# Reading a minibinder's interface with a Streptomyces DUF7739 protein

The binder covers a surface of a Streptomyces DUF7739 domain-containing protein where the N-terminus, the start of a helix and a glycine-containing loop come together. Hydrophobic side chains lie here among small polar groups and accessible backbone.

Target sequence, possibly one domain of the protein: MGFSISHGVAGTRSALTISNLGNQLAHVLAANEWREIKYLFGGQFSDIVTIPPQEAFRIGDLLHQAADHRLMDPSWGILAREIGDAARMAGASGQNWTWS

Starting 77-residue minibinder: SLAAIRAKARKDLRSDFKEAIAQGYTPRQFIKQMIKLTKGRLSNAKKPSKKIKFSAQLELSKSYYKNLKALKAVLNA

Co-folded model of the target and the binder:
């Protein structure tokens, strides 16, 4: 019922948890930043998503920015950072980042 | 088989429900959100196997929305 996130330690997360994280991200990111990544955080895709390394690194940076935002709920910030670490690991390795 | 798909859907929904309760959802809030997410995943599915999977999950979620007493009992199983 969820998504397995490649790289790092983010692991498998339910669609519900991902959608809830998306709501938190939308509150702390600028509108244009949220639009860049909302396709991942709606919890509604059903096929494997493959993200190029450079885009993965960018998404990782946005997730870290959100995790450090002063209005971010601490528990959701931890999850954002874990997923952001996974994205940055894929990007830094020159590998595709996948959600399956 | 369709029976196996439906059994998997029940197992997965129970797991998601436990997670949602831990996050502070009421049963009604949970099942309403599951219907929304599953409708989206069904709409986005390209493969027949995914369409069958998400259709079964949606059918189950809708049945629990109509019968929240049955949904609440899932945690006791």
């Amino acid at each position: 019922m969820g998504f397995s996130i490649s790289h790092g330690v983010a692991g498998t997360r339910s669609a519900l948890t991902i959608s809830n994280l998306g709501n938190q991200l939308a509150h702390v990111l600028a509108a244009n930043e949220w639009r860049e990544i909302k396709y991942l955080f709606g919890g509604q895709f059903s096929d494997i998503v493959t993200i190029p390394p450079q885009e993965a690194f960018r998404i990782g940076d946005l997730l870290h920015q959100a995790a450090d935002h002063r209005l971010m709920d601490p528990s959701w910030g931890i999850l954002a950072r874990e997923i952001g670490d996974a994205a940055r690991m894929a990007g830094a390795s020159g590998q595709n980042w996948t959600w399956s | 088989s369709l029976a196996a798909i439906r059994a998997k859907a029940r197992k997965d929904l129970r797991s998601d429900f436990k997670e949602a309760i831990a996050q502070g959802y009421t049963p009604r809030q949970f099942i309403k959100q599951m219907i929304k997410l599953t409708k989206g995943r069904l709409s986005n599915a390209k493969k027949p196997s995914k369409k069958i999977k998400f259709s079964a999950q949606l059918e189950l979620s809708k049945s629990y929305y109509k019968n929240l007493k049955a949904l609440k009992a899932v945690l006791n199983a």

All structures and binding effects here are computed; none comes from experiment.

Target residues are always marked "target"; the rest are the binder's. Initially, E19 and Q23 on helix 1 hydrogen-bond around target T17, while Y25, F30, Q33 and L37 surround target L16. R41, N44 and A45 meet the target Q44–S46 loop, and D12 and Q57 touch target M1. Each step makes swaps in the working design, the best so far.

## Step 1

K36T + A45T + K47Y is predicted to be neutral, so the working design stays. Loop position 45 trades a backbone hydrogen bond to target S46 for a bond to target D47, which also gains contact with Y47 and a salt bridge with K50. Position 36 stays peripheral, and Q57 leaves target M1. The new contacts bring no net benefit.

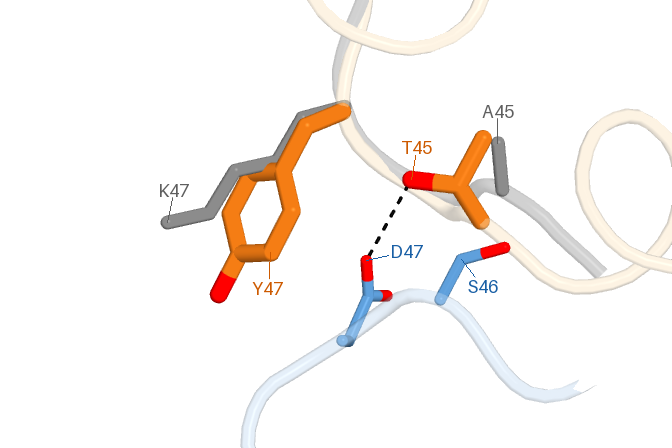
A45T + K47Y beside target S46 and D47, with old side chains gray, new ones orange and target residues blue. Here and below, any dashes link polar atoms that lie close in one sampled model; the text counts only contacts that most of the models share.

## Step 2

A20Y + L37Q is predicted to be severely damaging. The variant cannot be placed reliably on the target. L37, on helix 2, had nestled against target A15, L16, S19 and G43, a patch that may suit polar glutamine poorly. Tyrosine at 20 could also crowd target L16.

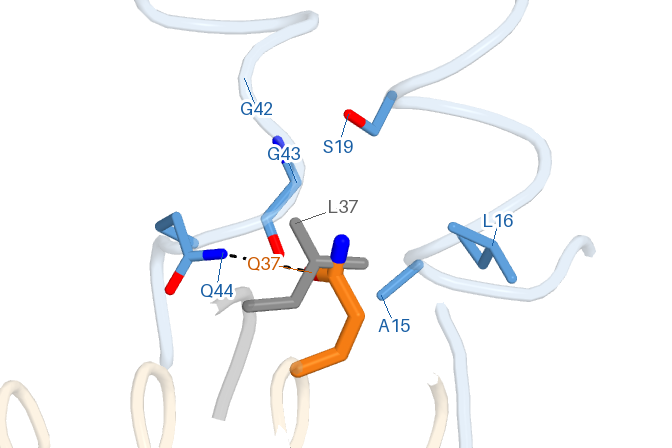
L37Q near target A15, L16, S19 and G43.

## Step 3

With Q23K + Y25T + A45H, predicted affinity decreases. K23 rests against target W76 but gives up glutamine's hydrogen bonds to target T17 and N20. The short T25 hardly reaches target L16 and N20, while H45 touches target S46 without the former backbone bond. Lost hydrogen bonding is a plausible cause.

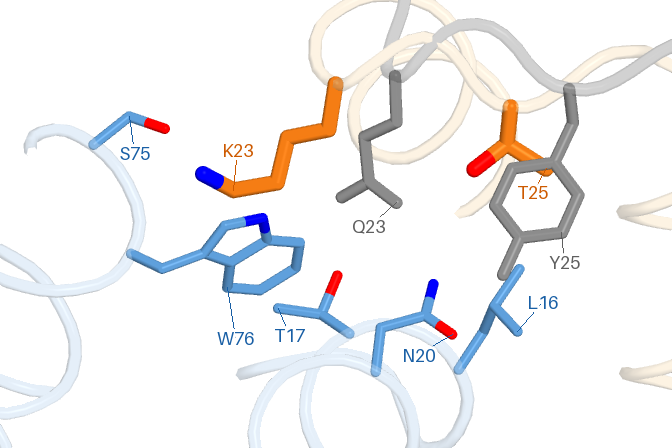
Q23K + Y25T with target L16, T17, N20 and W76.

## Step 4

E19W + F54W ranks far lower. No dependable binding geometry emerges. Tryptophan cannot reproduce the glutamate's bonds to the hydroxyls of target S14 and T17, and a larger ring at 54 may fit badly beside target S46.

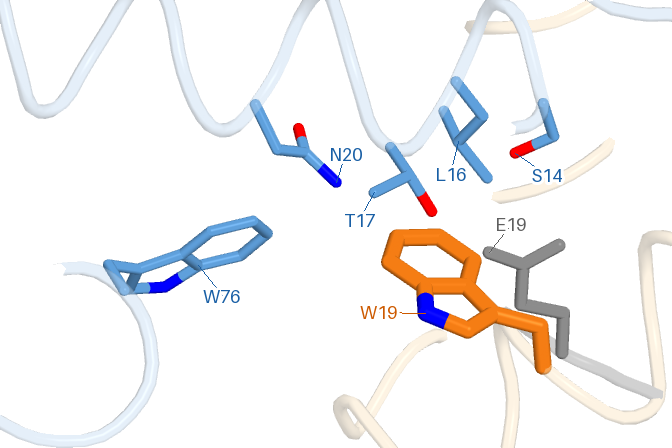
E19W, overlaid on the earlier pose, near target S14, L16 and T17.

## Step 5

I21E + Q29E is predicted to be strongly advantageous and becomes the working design. Neither position, on helices 1 and 2, holds a steady target contact before or after. Elsewhere, D16 meets target S14 and E19 bonds to that residue's backbone, while Y25 and L37 lose some packing. The added negative charge might favorably offset a lysine-rich binder, but direct contacts do not explain the gain.

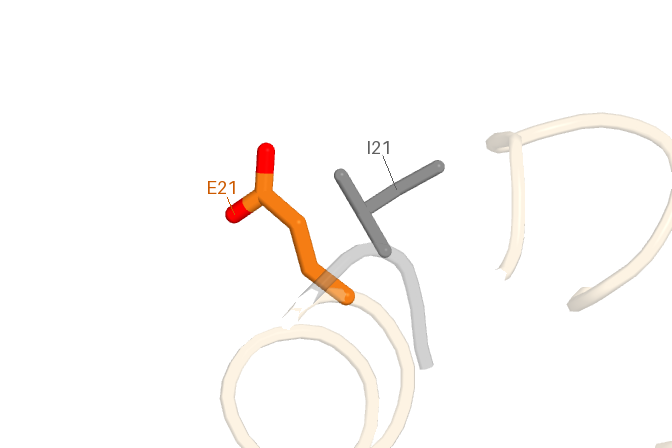
I21E, with no target residue near enough to draw.

## Step 6

Predicted affinity decreases sharply with D12L + R41G. L12 still touches target M1. Glycine, however, removes a side chain that lay against target F3 and Q44 and hydrogen-bonded to the backbone of target F45. Neighboring N44 and A45 also lose bonds, suggesting that arginine anchors this end of helix 2.

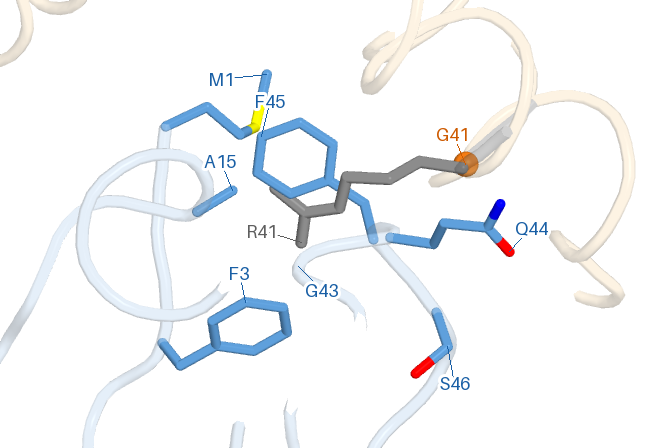
R41G beside target F3, Q44, F45 and S46.

## Step 7

Q23N + F54L is predicted to be highly deleterious. Asparagine keeps the amide but is a methylene shorter, and loses the bonds to target T17 and N20 and the contact with target W76. L54 shifts from target S46 to target M1. Reach probably matters at 23, although neither swap is tested alone.

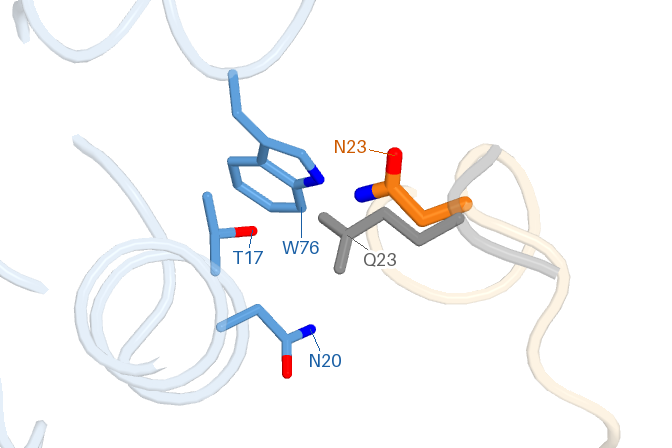
Q23N with target T17, N20 and W76.

## Step 8

Predicted affinity increases with S61I + N67D + K69P, and all three swaps join the working design. On helix 3, I61 reaches target M1, which serine did not, and R41 gains a bond to the backbone of target G2. D67 and P69 remain off the interface. Hydrophobic contact with methionine is the simplest explanation, but the other swaps may contribute.

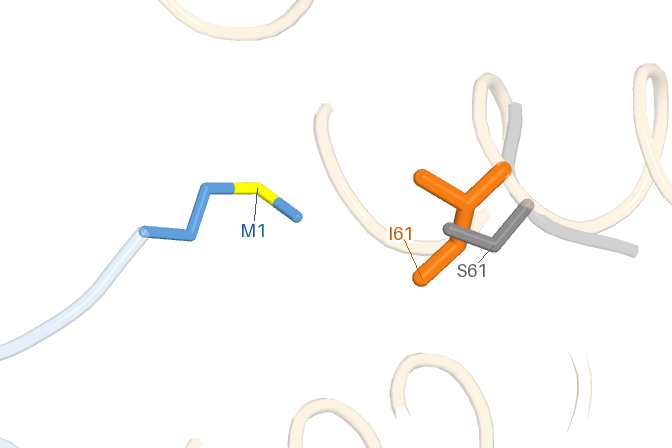
S61I beside target M1.

## Step 9

D12H + E19H + Q57I ranks far below the new working design. H12 and I57 maintain contact with target M1, although I61 loses it. H19 forfeits glutamate's whole network with target S14 and T17, and Q23 also releases target T17. That polar site looks like the main casualty.

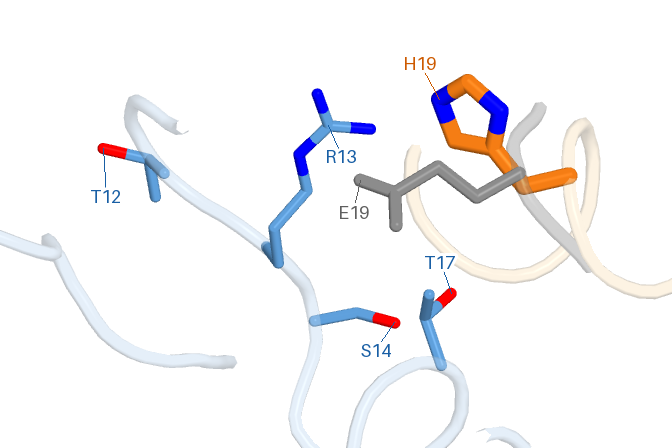
E19H near target T12, R13, S14 and T17.

## Step 10

L37G + R41L is predicted to be very damaging. The modelled complex is too uncertain to read. Glycine removes the side chain covering target A15, L16 and Q44 and may loosen helix 2. Leucine at 41 cannot supply arginine's hydrogen bonds to the backbone of target G2 and F45.

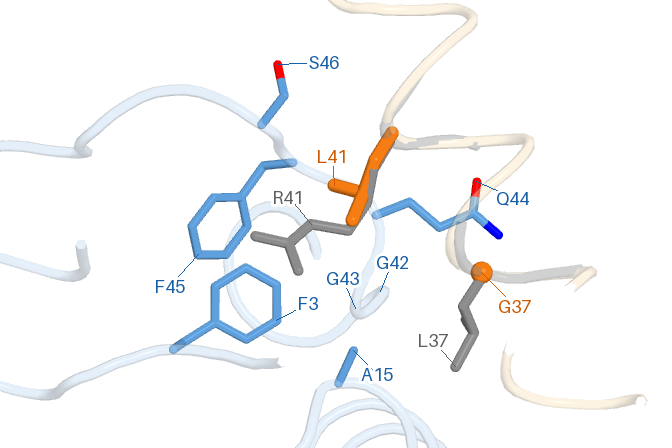
L37G + R41L, overlaid on the earlier pose, near target F3, A15, Q44 and F45.

## Step 11

D16V + A20G + F54L ranks lower. V16 touches target S14 and L16 but lacks aspartate's bond to the backbone of target M1. G20, like alanine, only grazes target L16 and may destabilize helix 1, while L54 largely withdraws from target S46. Any of these could contribute.

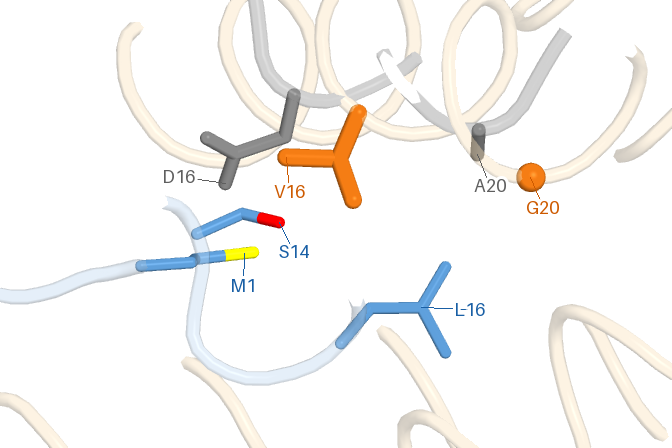
D16V + A20G with target M1, S14 and L16.

## Step 12

L37F + A45M is predicted to be deleterious. F37 keeps target A15 and L16 covered and extends to target S19, G43 and F45. M45 touches target D47 but loses the backbone bond to target S46, and R41 loses its bond to target F45. These losses may outweigh the gains, which include a salt bridge from E19 to target R13.

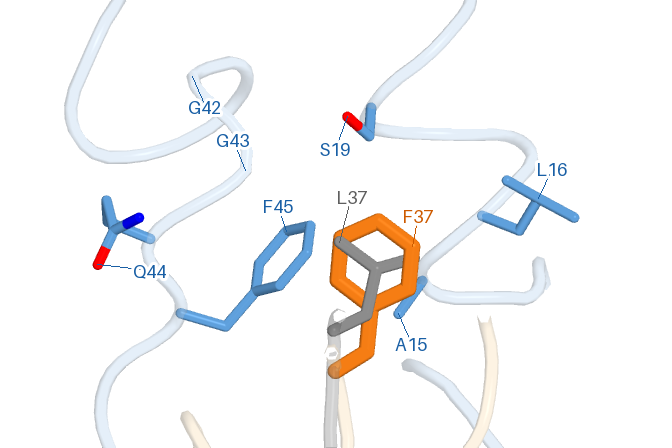
L37F among target A15, L16, S19, G43 and F45.

## Step 13

For K46Q + Q57Y + I61F, predicted affinity decreases. Position 46 remains marginal. Y57 only brushes target M1, and both F61 and L13 lose contact with it. Aromatic rings seem to fit around this methionine less well than the side chains they replace.

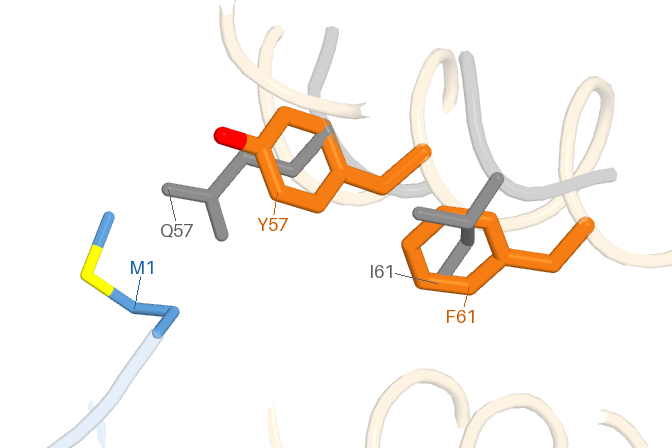
Q57Y + I61F beside target M1.

## Step 14

A20M + M34W ranks much lower. Both larger side chains engage target L16, and W34 adds target A15 while retaining target M1. However, E19 loses its bonds to target S14, and D16 switches its bond from target M1 to target S14. Extra bulk may push helix 1 out of position.

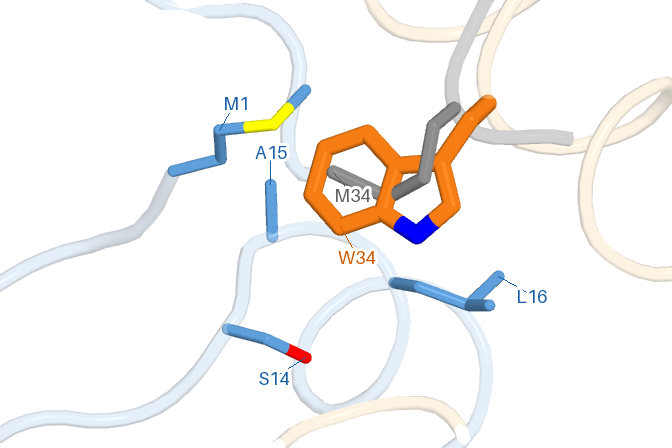
M34W with target M1, S14, A15 and L16.

## Step 15

D12V + D16E + I61L is predicted to be damaging. V12 scarcely reaches target M1, whereas E16 preserves the bond to its backbone and L61 stays against it. R41 loses its bond to target G2. These modest changes point to no single culprit.

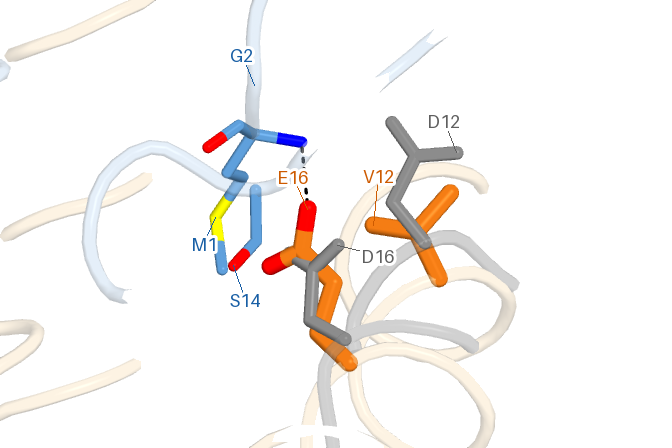
D12V + D16E near target M1, G2 and S14.

## Step 16

E19Q + L37S brings a large decrease in predicted affinity. Glutamine matches glutamate's length yet fails to hold the bonds to target S14 and T17, perhaps because an amide is a weaker acceptor than a carboxylate. Small, polar S37 gives up target L16 and Q44 and only skims target A15.

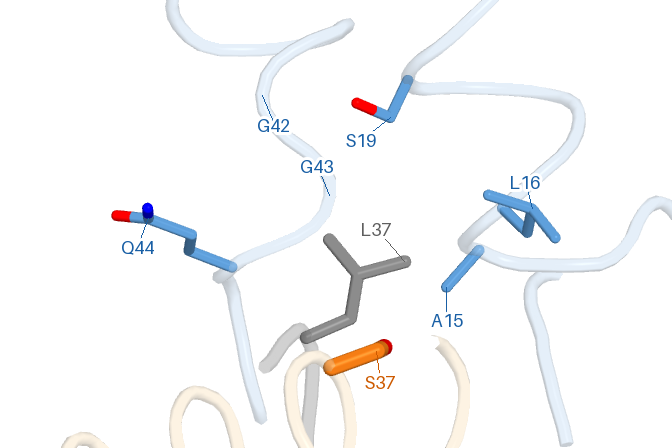
L37S near target A15, L16 and Q44.

## Step 17

L37F + Q57E is predicted to be tolerated, ranking about level with the working design, which stays. F37 again covers target A15, L16, S19 and G43, though F30 leaves target L16. E57 retains target M1. Phenylalanine can therefore be accommodated, which casts suspicion on A45M in step 12 without isolating it.

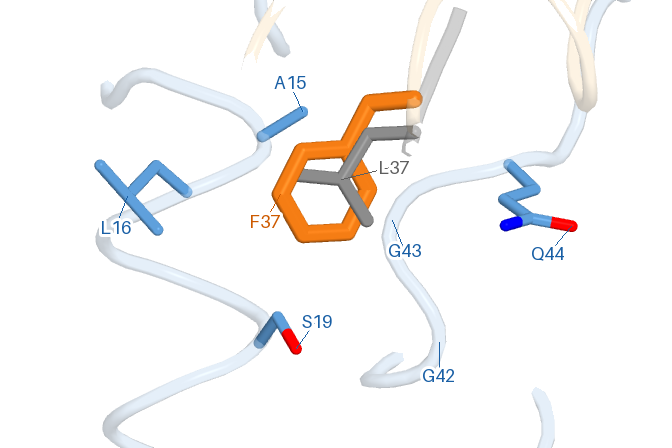
L37F beside target A15, L16, S19 and G43.

## Step 18

E19D + Y25I is predicted to be strongly deleterious. Aspartate keeps the charge but seems too short to bond with target S14 and T17. I25 loses tyrosine's bond to target N20 and most of its contact with target L16. Read alongside step 16, this suggests that position 19 needs both charge and length.

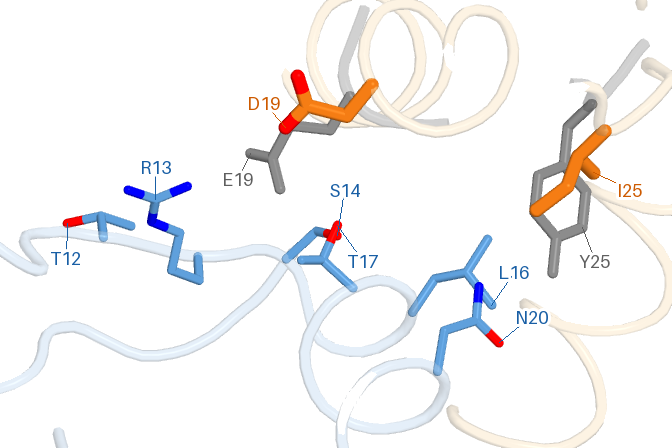
E19D + Y25I with target S14, L16, T17 and N20.

## What this target wants

The best design comes from step 8, carries I21E + Q29E + S61I + N67D + K69P, and ranks far higher than the start.

Final sequence: SLAAIRAKARKDLRSDFKEAEAQGYTPREFIKQMIKLTKGRLSNAKKPSKKIKFSAQLELIKSYYKDLPALKAVLNA

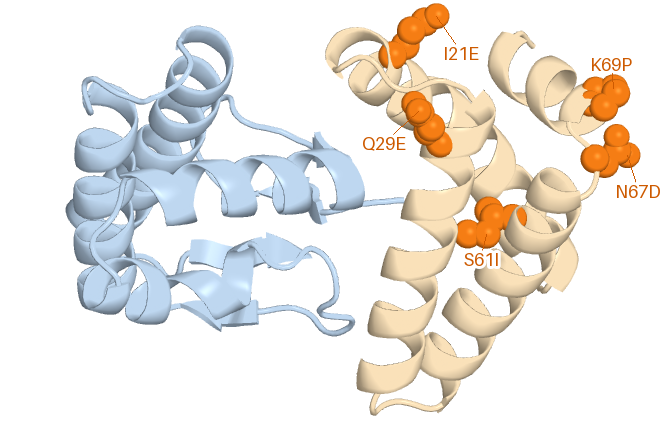
The final complex, with the target pale blue, the binder pale orange and side chains changed from the start as orange spheres.

Because swaps always come in groups, preferences at single positions are inferences. The predictions favor precisely placed polar groups: glutamate at 19 for target S14 and T17, glutamine at 23 and tyrosine at 25 for target N20, and arginine at 41 for the backbone of target G2 and F45.

They also favor a substantial hydrophobic side chain at 37, leucine or phenylalanine, over target A15 and L16. Around target M1, the preferred design has isoleucine at 61 and aspartate at 16. Away from the interface, the glutamate pair at 21 and 29 is predicted to be beneficial.

The predictions argue against shortening the hydrogen-bonding side chains, making 37 small or polar, enlarging 20 and 34 together, or placing rings at both 57 and 61. On this surface, added contact is not expected to repay the loss of well-placed hydrogen bonds.